Designing a minibinder against an Rrf2 family transcriptional regulator

Target, an Rrf2 family transcriptional regulator from a Planctomycetota bacterium: MLRLTRRSEYGLMALAYLASRPGEYCSVREIVEELKLPKRLLAEVLKDLSRAELLEATRGPGGGYRLTQPAERLALARVVEVLEGPVAMTDCMAHSCDLEASCIIQTGIGRVTRNIRNVLEGMTVAELLPAQPETPLAV

Starting binder: GSEEEREREMERLFEEMAKLLEKLEKKYGEKAIKPYAIAVRLLFFIYAKFNRKASKRLLRNAKELAESLKEALS

Structure prediction before any mutation:
Amino acid sequence: MLRLTRRSEYGLMALAYLASRPGEYCSVREIVEELKLPKRLLAEVLKDLSRAELLEATRGPGGGYRLTQPAERLALARVVEVLEGPVAMTDCMAHSCDLEASCIIQTGIGRVTRNIRNVLEGMTVAELLPAQPETPLAV
Amino acid sequence: GSEEEREREMERLFEEMAKLLEKLEKKYGEKAIKPYAIAVRLLFFIYAKFNRKASKRLLRNAKELAESLKEALS
């Protein structure tokens, strides 16, 4: 129950790797070797993240993927939506859910939906880095 | 210290949320609770895989999510 899909886990691991190398294009081979992940699934995940404009790709020698924005601007809610599918967050959180009237948690639905959205939207790819810069001195 | 206290509280919250999700799933079915399950799984993945130290922000997010799950059951 507390496990994401492998697709989502591998995608988050790849994003963490790319976040540690801001501005650099990293090849699929490099990411596979560093993270010891299955190449075909990772390649598919990276391509999907690129189609969603979370990564940008370049071809040729020295090509690969990099983040399209600084890690602190890439929301994890968007990442999870891409990797787990649109039912995950967007329809319920936007109050435009086609199943809003039949949602069985409809009691307090606005509050529950808002709380979940706030948690996920307040989290970015920067959360995947070991030393989060916003809180090290505040502890 | 306070980091160790946050880690213990974080682990307690994940145990609680797992039980709450189990109850919600039995009551409403897997599809209905999927957004909540994904949010819990994401927080757990960040905690367990990338940030074993429970930051104040991560703990606050876990508390808010646990409260939302309790309200969904009531």

All structures and binding effects here are computed predictions, not laboratory measurements.

1. Binder Tyr36, in helix 2, rests on target Val112 and Ile116, while Ser68, in helix 3, grazes target Val112 and Asn115. What does Tyr36Phe/Ser68Leu do? Prediction: affinity rises, and this variant becomes the incumbent, the best design so far. Phe36 adds target Ile109 and Thr113, and Leu68 packs against Asn115 and Ile116. Shedding hydroxyls probably suits this largely nonpolar helix face, though the swaps share the credit.

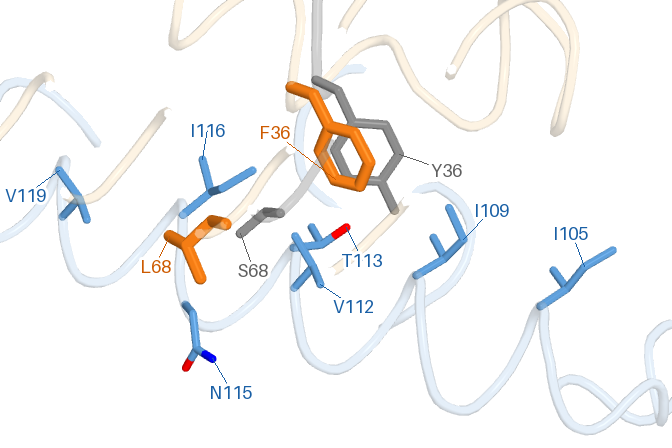
Tyr36Phe/Ser68Leu near target Ile109, Val112, Asn115 and Ile116, with old side chains gray, new ones orange and target residues blue. In every panel, a dashed line is a polar contact in that particular model; only those that persist from model to model count as bonds in the text.

2. Binder Phe14, in helix 1, has no lasting target contact, and Phe44, in helix 2, leans on target Met1. How does Phe14Ile/Phe44Ile compare? Prediction: it is superior by the score and becomes the incumbent. Ile14 also makes no steady contact, while Ile44 reaches both Met1 and Leu2. A smaller hydrophobe may fit the target's N-terminus better, but neither swap is tested alone.

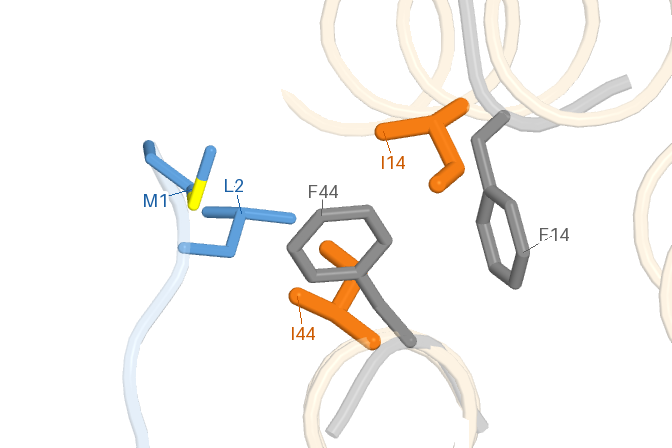
Phe14Ile/Phe44Ile with target Met1 and Leu2.

3. Binder Ala32, in helix 2, only brushes target Ile109. Does Ala32Arg change anything? Prediction: affinity is about level, and the incumbent stays. Arginine merely skims target Cys103, Thr107 and Ile109, suggesting a peripheral position with room to spare.

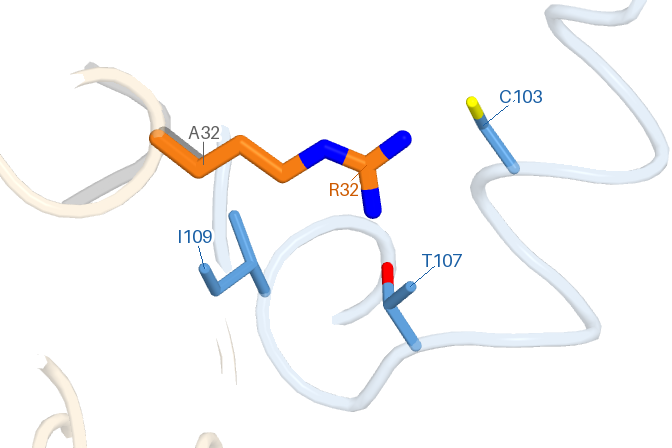
Ala32Arg with target Cys103, Thr107 and Ile109.

4. In binder helix 2, Ile33 lightly touches target Ile109, and Pro35 grazes target Ile116 and Leu120. What follows from Ile33Leu/Pro35Arg? Prediction: affinity falls. Leu33 has no steady contact. Arg35 packs on target Met89 and Thr113, hydrogen-bonds to the Met89 backbone and forms a salt bridge with Asp91, but also approaches Arg117. Repulsion there, or losing proline's rigidity, may outweigh the new bonds.

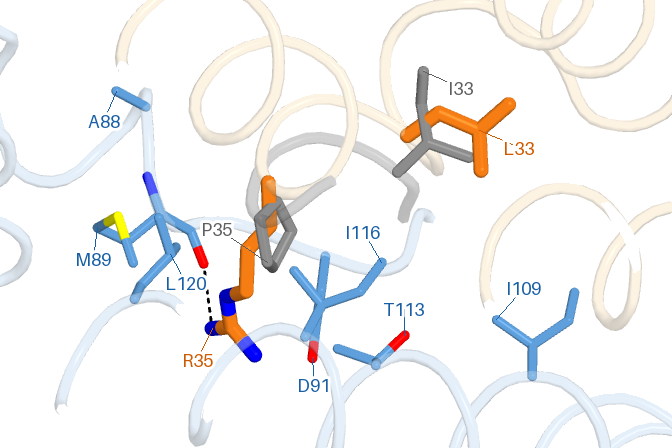
Ile33Leu/Pro35Arg with target Met89, Asp91, Ile109 and Thr113.

5. Midway along binder helix 2, Arg41 lies against target Leu2, Arg3 and Leu4, and Leu42 against target Leu4, Leu76, Ala77 and Val80. What about Arg41Glu/Leu42Lys? Prediction: affinity falls sharply. No reliable bound arrangement emerges. Lysine would bring charge into a hydrophobic pocket, a plausible cause, although reversing the charge at 41 may contribute.

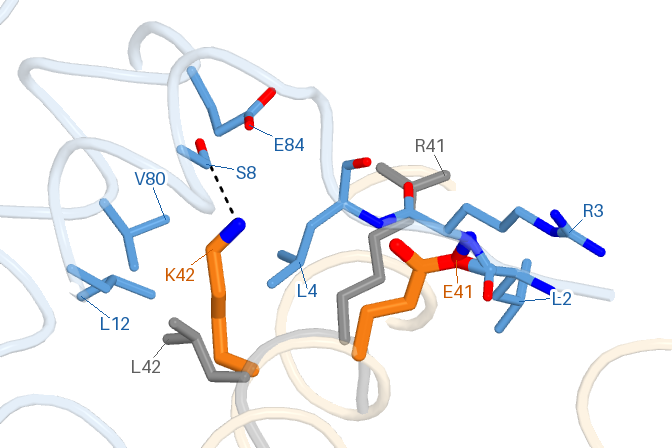
Arg41Glu/Leu42Lys with target Leu2, Arg3, Leu4 and Val80.

6. Binder Ile33 skims target Ile109, and Ala72, in helix 3, sits on target Val112. Where does Ile33Glu/Ala72Gly land? Prediction: it is inferior by the score. Glu33 finds no lasting partner, and Gly72 scarcely reaches Val112. Glycine gives up a packing methyl group and tends to loosen helices, which could explain part of the loss.

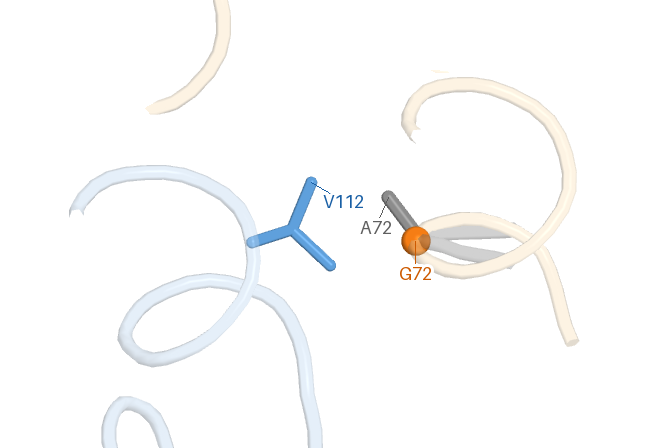
Ala72Gly with target Val112.

7. Binder Ala39, in helix 2, nestles against target Ile116 and Leu120, while Glu71, in helix 3, touches target Val112. Does Ala39Val/Glu71His help or hurt? Prediction: it is expected to hurt. His71 retains Val112, but Val39 keeps only Leu120. A branched side chain may crowd this spot, though the histidine could also be responsible.

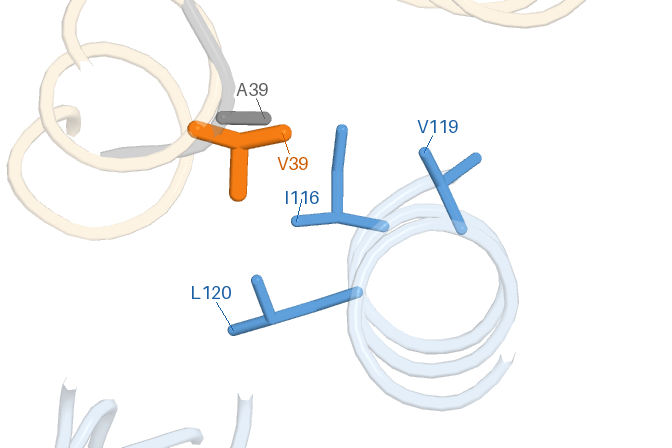
Ala39Val with target Ile116, Val119 and Leu120.

8. Binder Lys34, in helix 2, contacts target Val87, and Leu42 occupies the pocket of target Leu4, Leu76, Ala77 and Val80. How does Lys34His/Leu42Met fare? Prediction: affinity drops. His34 touches target Ala88 instead, and Met42 trades Leu4 and Ala77 for Leu120. Flexible methionine may fill the pocket less snugly, but its effect is not isolated.

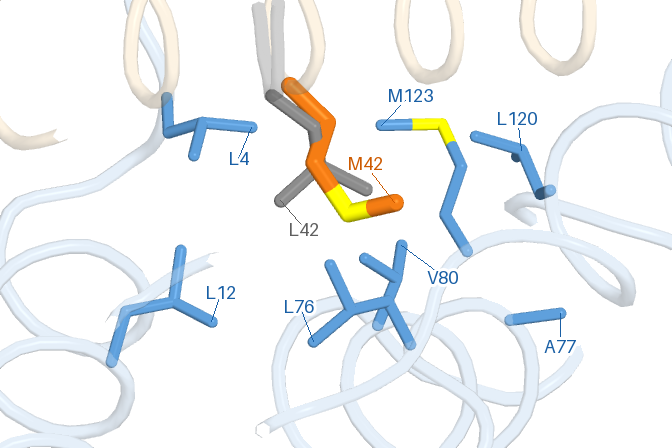
Leu42Met with target Leu4, Leu76, Ala77, Val80 and Leu120.

9. Binder Phe45, in helix 2, spans target Leu4, Glu9, Leu12, Met13 and Leu128, while Leu68 covers target Val112, Asn115 and Ile116. What comes of Phe45Tyr/Leu68Lys? Prediction: the pair is expected to hurt. Tyr45 loses Met13 and Leu128, and Lys68 loses Val112. Both swaps put polar groups on mostly greasy surfaces, a likely cost.

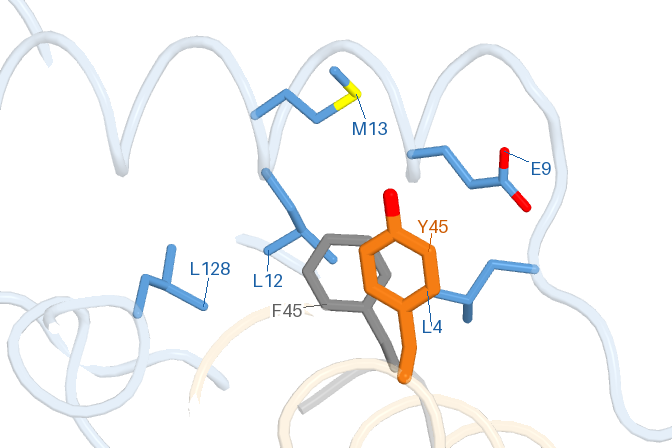
Phe45Tyr with target Leu4, Glu9, Leu12, Met13 and Leu128.

10. Binder Leu42 packs among target Leu4, Leu76, Ala77 and Val80. What does Leu42Asp do alone? Prediction: affinity falls steeply. The model cannot place the binder with confidence. Aspartate is short and costly to strip of water, so this single swap suggests that the pocket needs a nonpolar occupant.

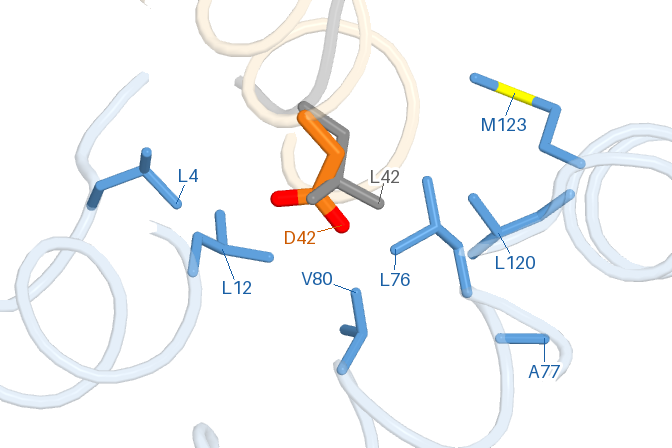
Leu42Asp with target Leu4, Leu76, Ala77 and Val80.

11. Binder Pro35 brushes target Ile116 and Leu120, and Ala72 meets target Val112. How does Pro35Val/Ala72Met rank? Prediction: it is inferior by the score. Val35 packs on target Thr113 and Met72 adds Ile109, but binder Phe36 loses Ile109 and Ala39 loses Ile116. The larger side chains may displace existing packing.

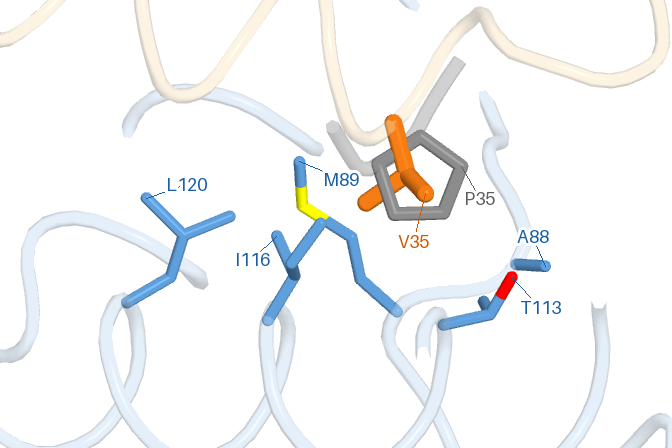
Pro35Val with target Thr113, Ile116 and Leu120.

12. Binder Lys49, late in helix 2, lies against target Leu128. What is the effect of Lys49Val? Prediction: it is expected to hurt badly. Val49 still touches Leu128, but the binder shifts, with Phe36 losing target Ile116 and Ala39 losing Leu120. Lysine's reach or charge may help set the orientation, although its one contact does not explain so large a loss.

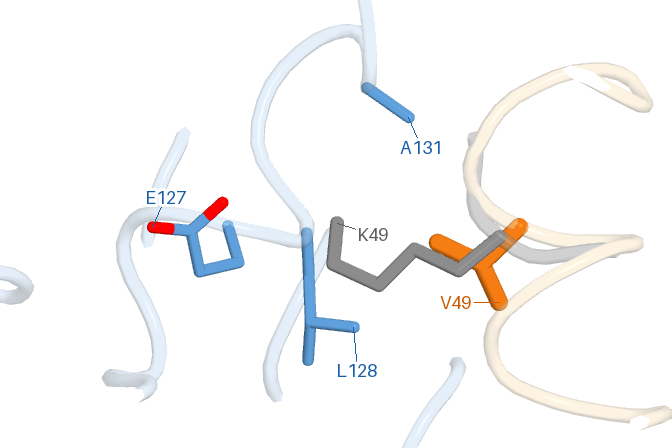
Lys49Val with target Glu127, Leu128 and Ala131, the old binder overlaid on the new pose.

13. Next door, binder Phe50 rests on target Leu128, Leu129 and Pro130. Which way does Phe50His go? Prediction: affinity rises, making this variant the incumbent. His50 exchanges that packing for a hydrogen bond to the backbone of target Glu127, and binder Ile46 gains Met123 and Glu127. A smaller, polar ring apparently suits this spot where the target's helix gives way to its tail.

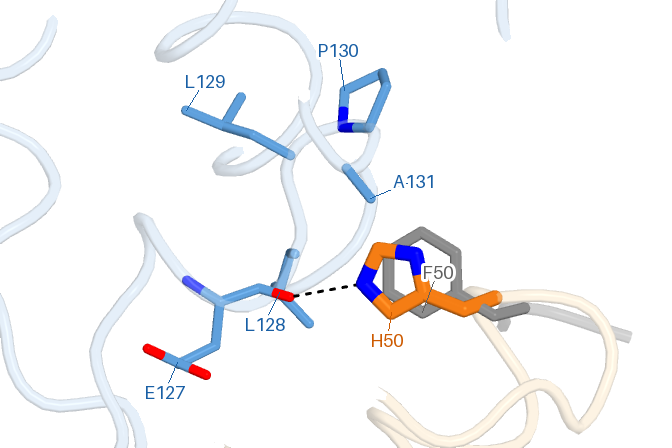
Phe50His with target Glu127, Leu128, Leu129 and Pro130.

14. Binder Phe45 now contacts target Leu4, Glu9, Leu12 and Leu128. What does Phe45Tyr do by itself? Prediction: affinity declines. Tyr45 loses Glu9, and the binder's hydrogen bonds to target Leu128 and Arg111 disappear. The hydroxyl alone carries a cost, perhaps because it fits poorly and nudges the whole binder.

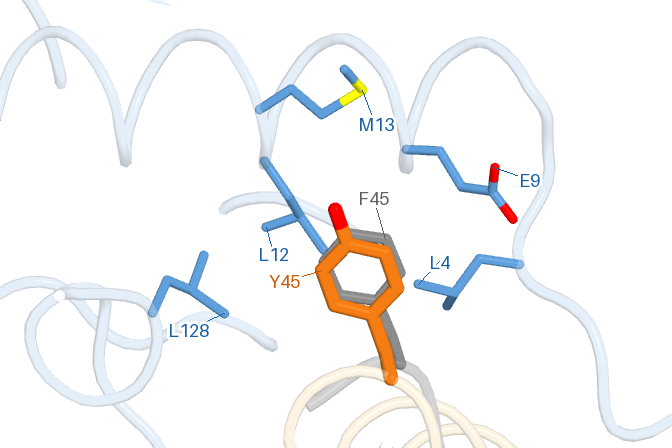
Phe45Tyr with target Leu4, Glu9, Leu12 and Leu128.

15. Binder Ala18, in helix 1, packs against target Leu2. Does Ala18Glu matter? Prediction: it is far inferior by the score. Glu18 only grazes target Met1, while binder Arg41 loses Leu2 and Leu42 loses Leu4. A larger, charged residue probably dislodges the target's N-terminal segment.

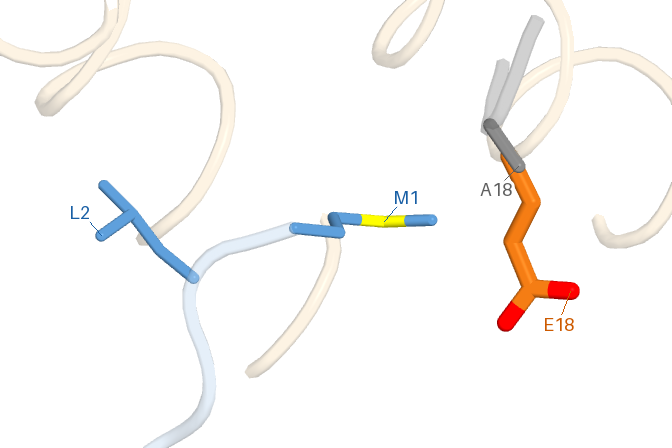
Ala18Glu with target Met1 and Leu2.

16. Binder Ala39 touches target Leu120, and Phe45 touches target Leu4, Glu9, Leu12 and Leu128. What happens with Ala39Glu/Phe45Met? Prediction: affinity falls heavily. No dependable complex is modelled. Charge beside Leu120, loss of the aromatic ring, or both could be responsible.

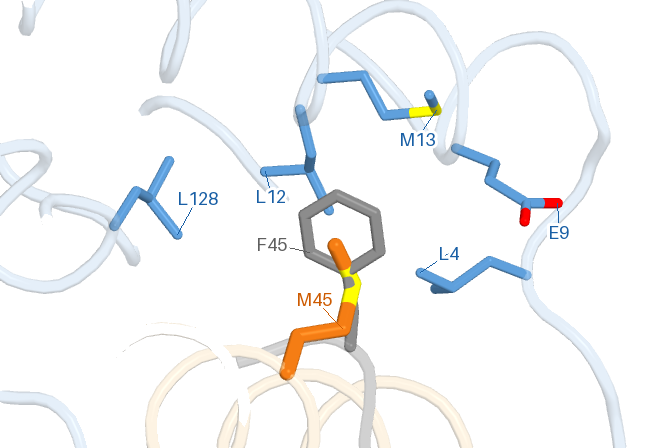
Phe45Met with target Leu4, Glu9, Leu12 and Leu128.

17. Binder Ala32 skims target Met89 and Ile109, while Arg41 packs along target Leu2, Arg3 and Leu4 and hydrogen-bonds to the Met1 backbone. How does Ala32Arg/Arg41Lys compare? Prediction: affinity is essentially unchanged, and the incumbent stays. Arg32 just brushes Ile109. Lys41 loses the hydrogen bond but keeps the packing, suggesting that a long, positive side chain suffices.

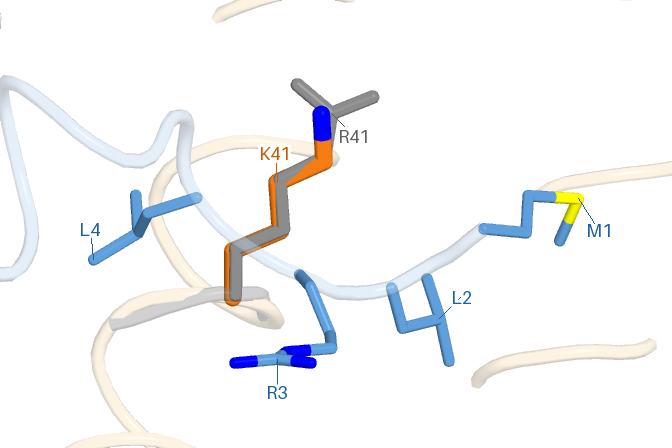
Ala32Arg/Arg41Lys, shown at position 41 with target Met1, Leu2, Arg3 and Leu4.

The best design is variant 13, which carries Phe14Ile/Tyr36Phe/Phe44Ile/Phe50His/Ser68Leu and is far superior to the start in predicted binding.

Final binder: GSEEEREREMERLIEEMAKLLEKLEKKYGEKAIKPFAIAVRLLIFIYAKHNRKASKRLLRNAKELAELLKEALS

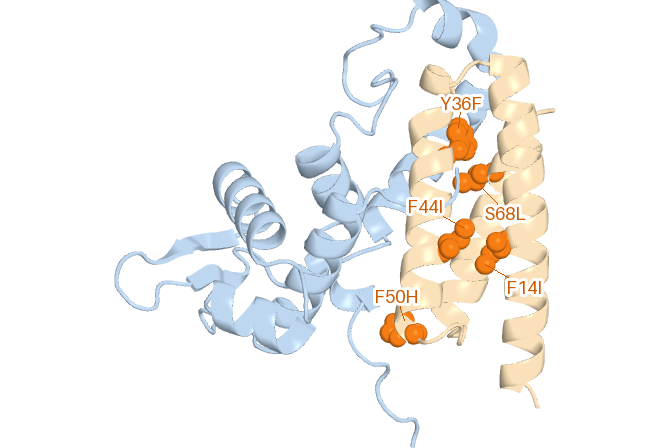
The final complex, target pale blue and binder pale orange, with side chains that differ from the start as orange spheres.

What does this target want? The predictions favor a hydrophobic core along binder helix 2: leucine at 42 among target Leu4, Leu76, Ala77 and Val80, and phenylalanine at 45 against Leu12 and Leu128. They favor small alanines at binder 18 and 39, facing target Leu2 and Leu120. With evidence only from paired swaps, they also favor binder Phe36 and Leu68 on the target's Ile109 to Ile116 face, and binder Ile44 on target Leu2.

Around that core, the predictions favor arginine or lysine at binder 41, and Lys49 and His50 bonding to the backbone of target Leu128 and Glu127. Binder position 32 tolerates alanine or arginine. They argue against charge at 42, glutamate at 18, a hydroxyl at 45 and valine at 49, and less conclusively against enlarging Ala39 or replacing Pro35 or Ala72.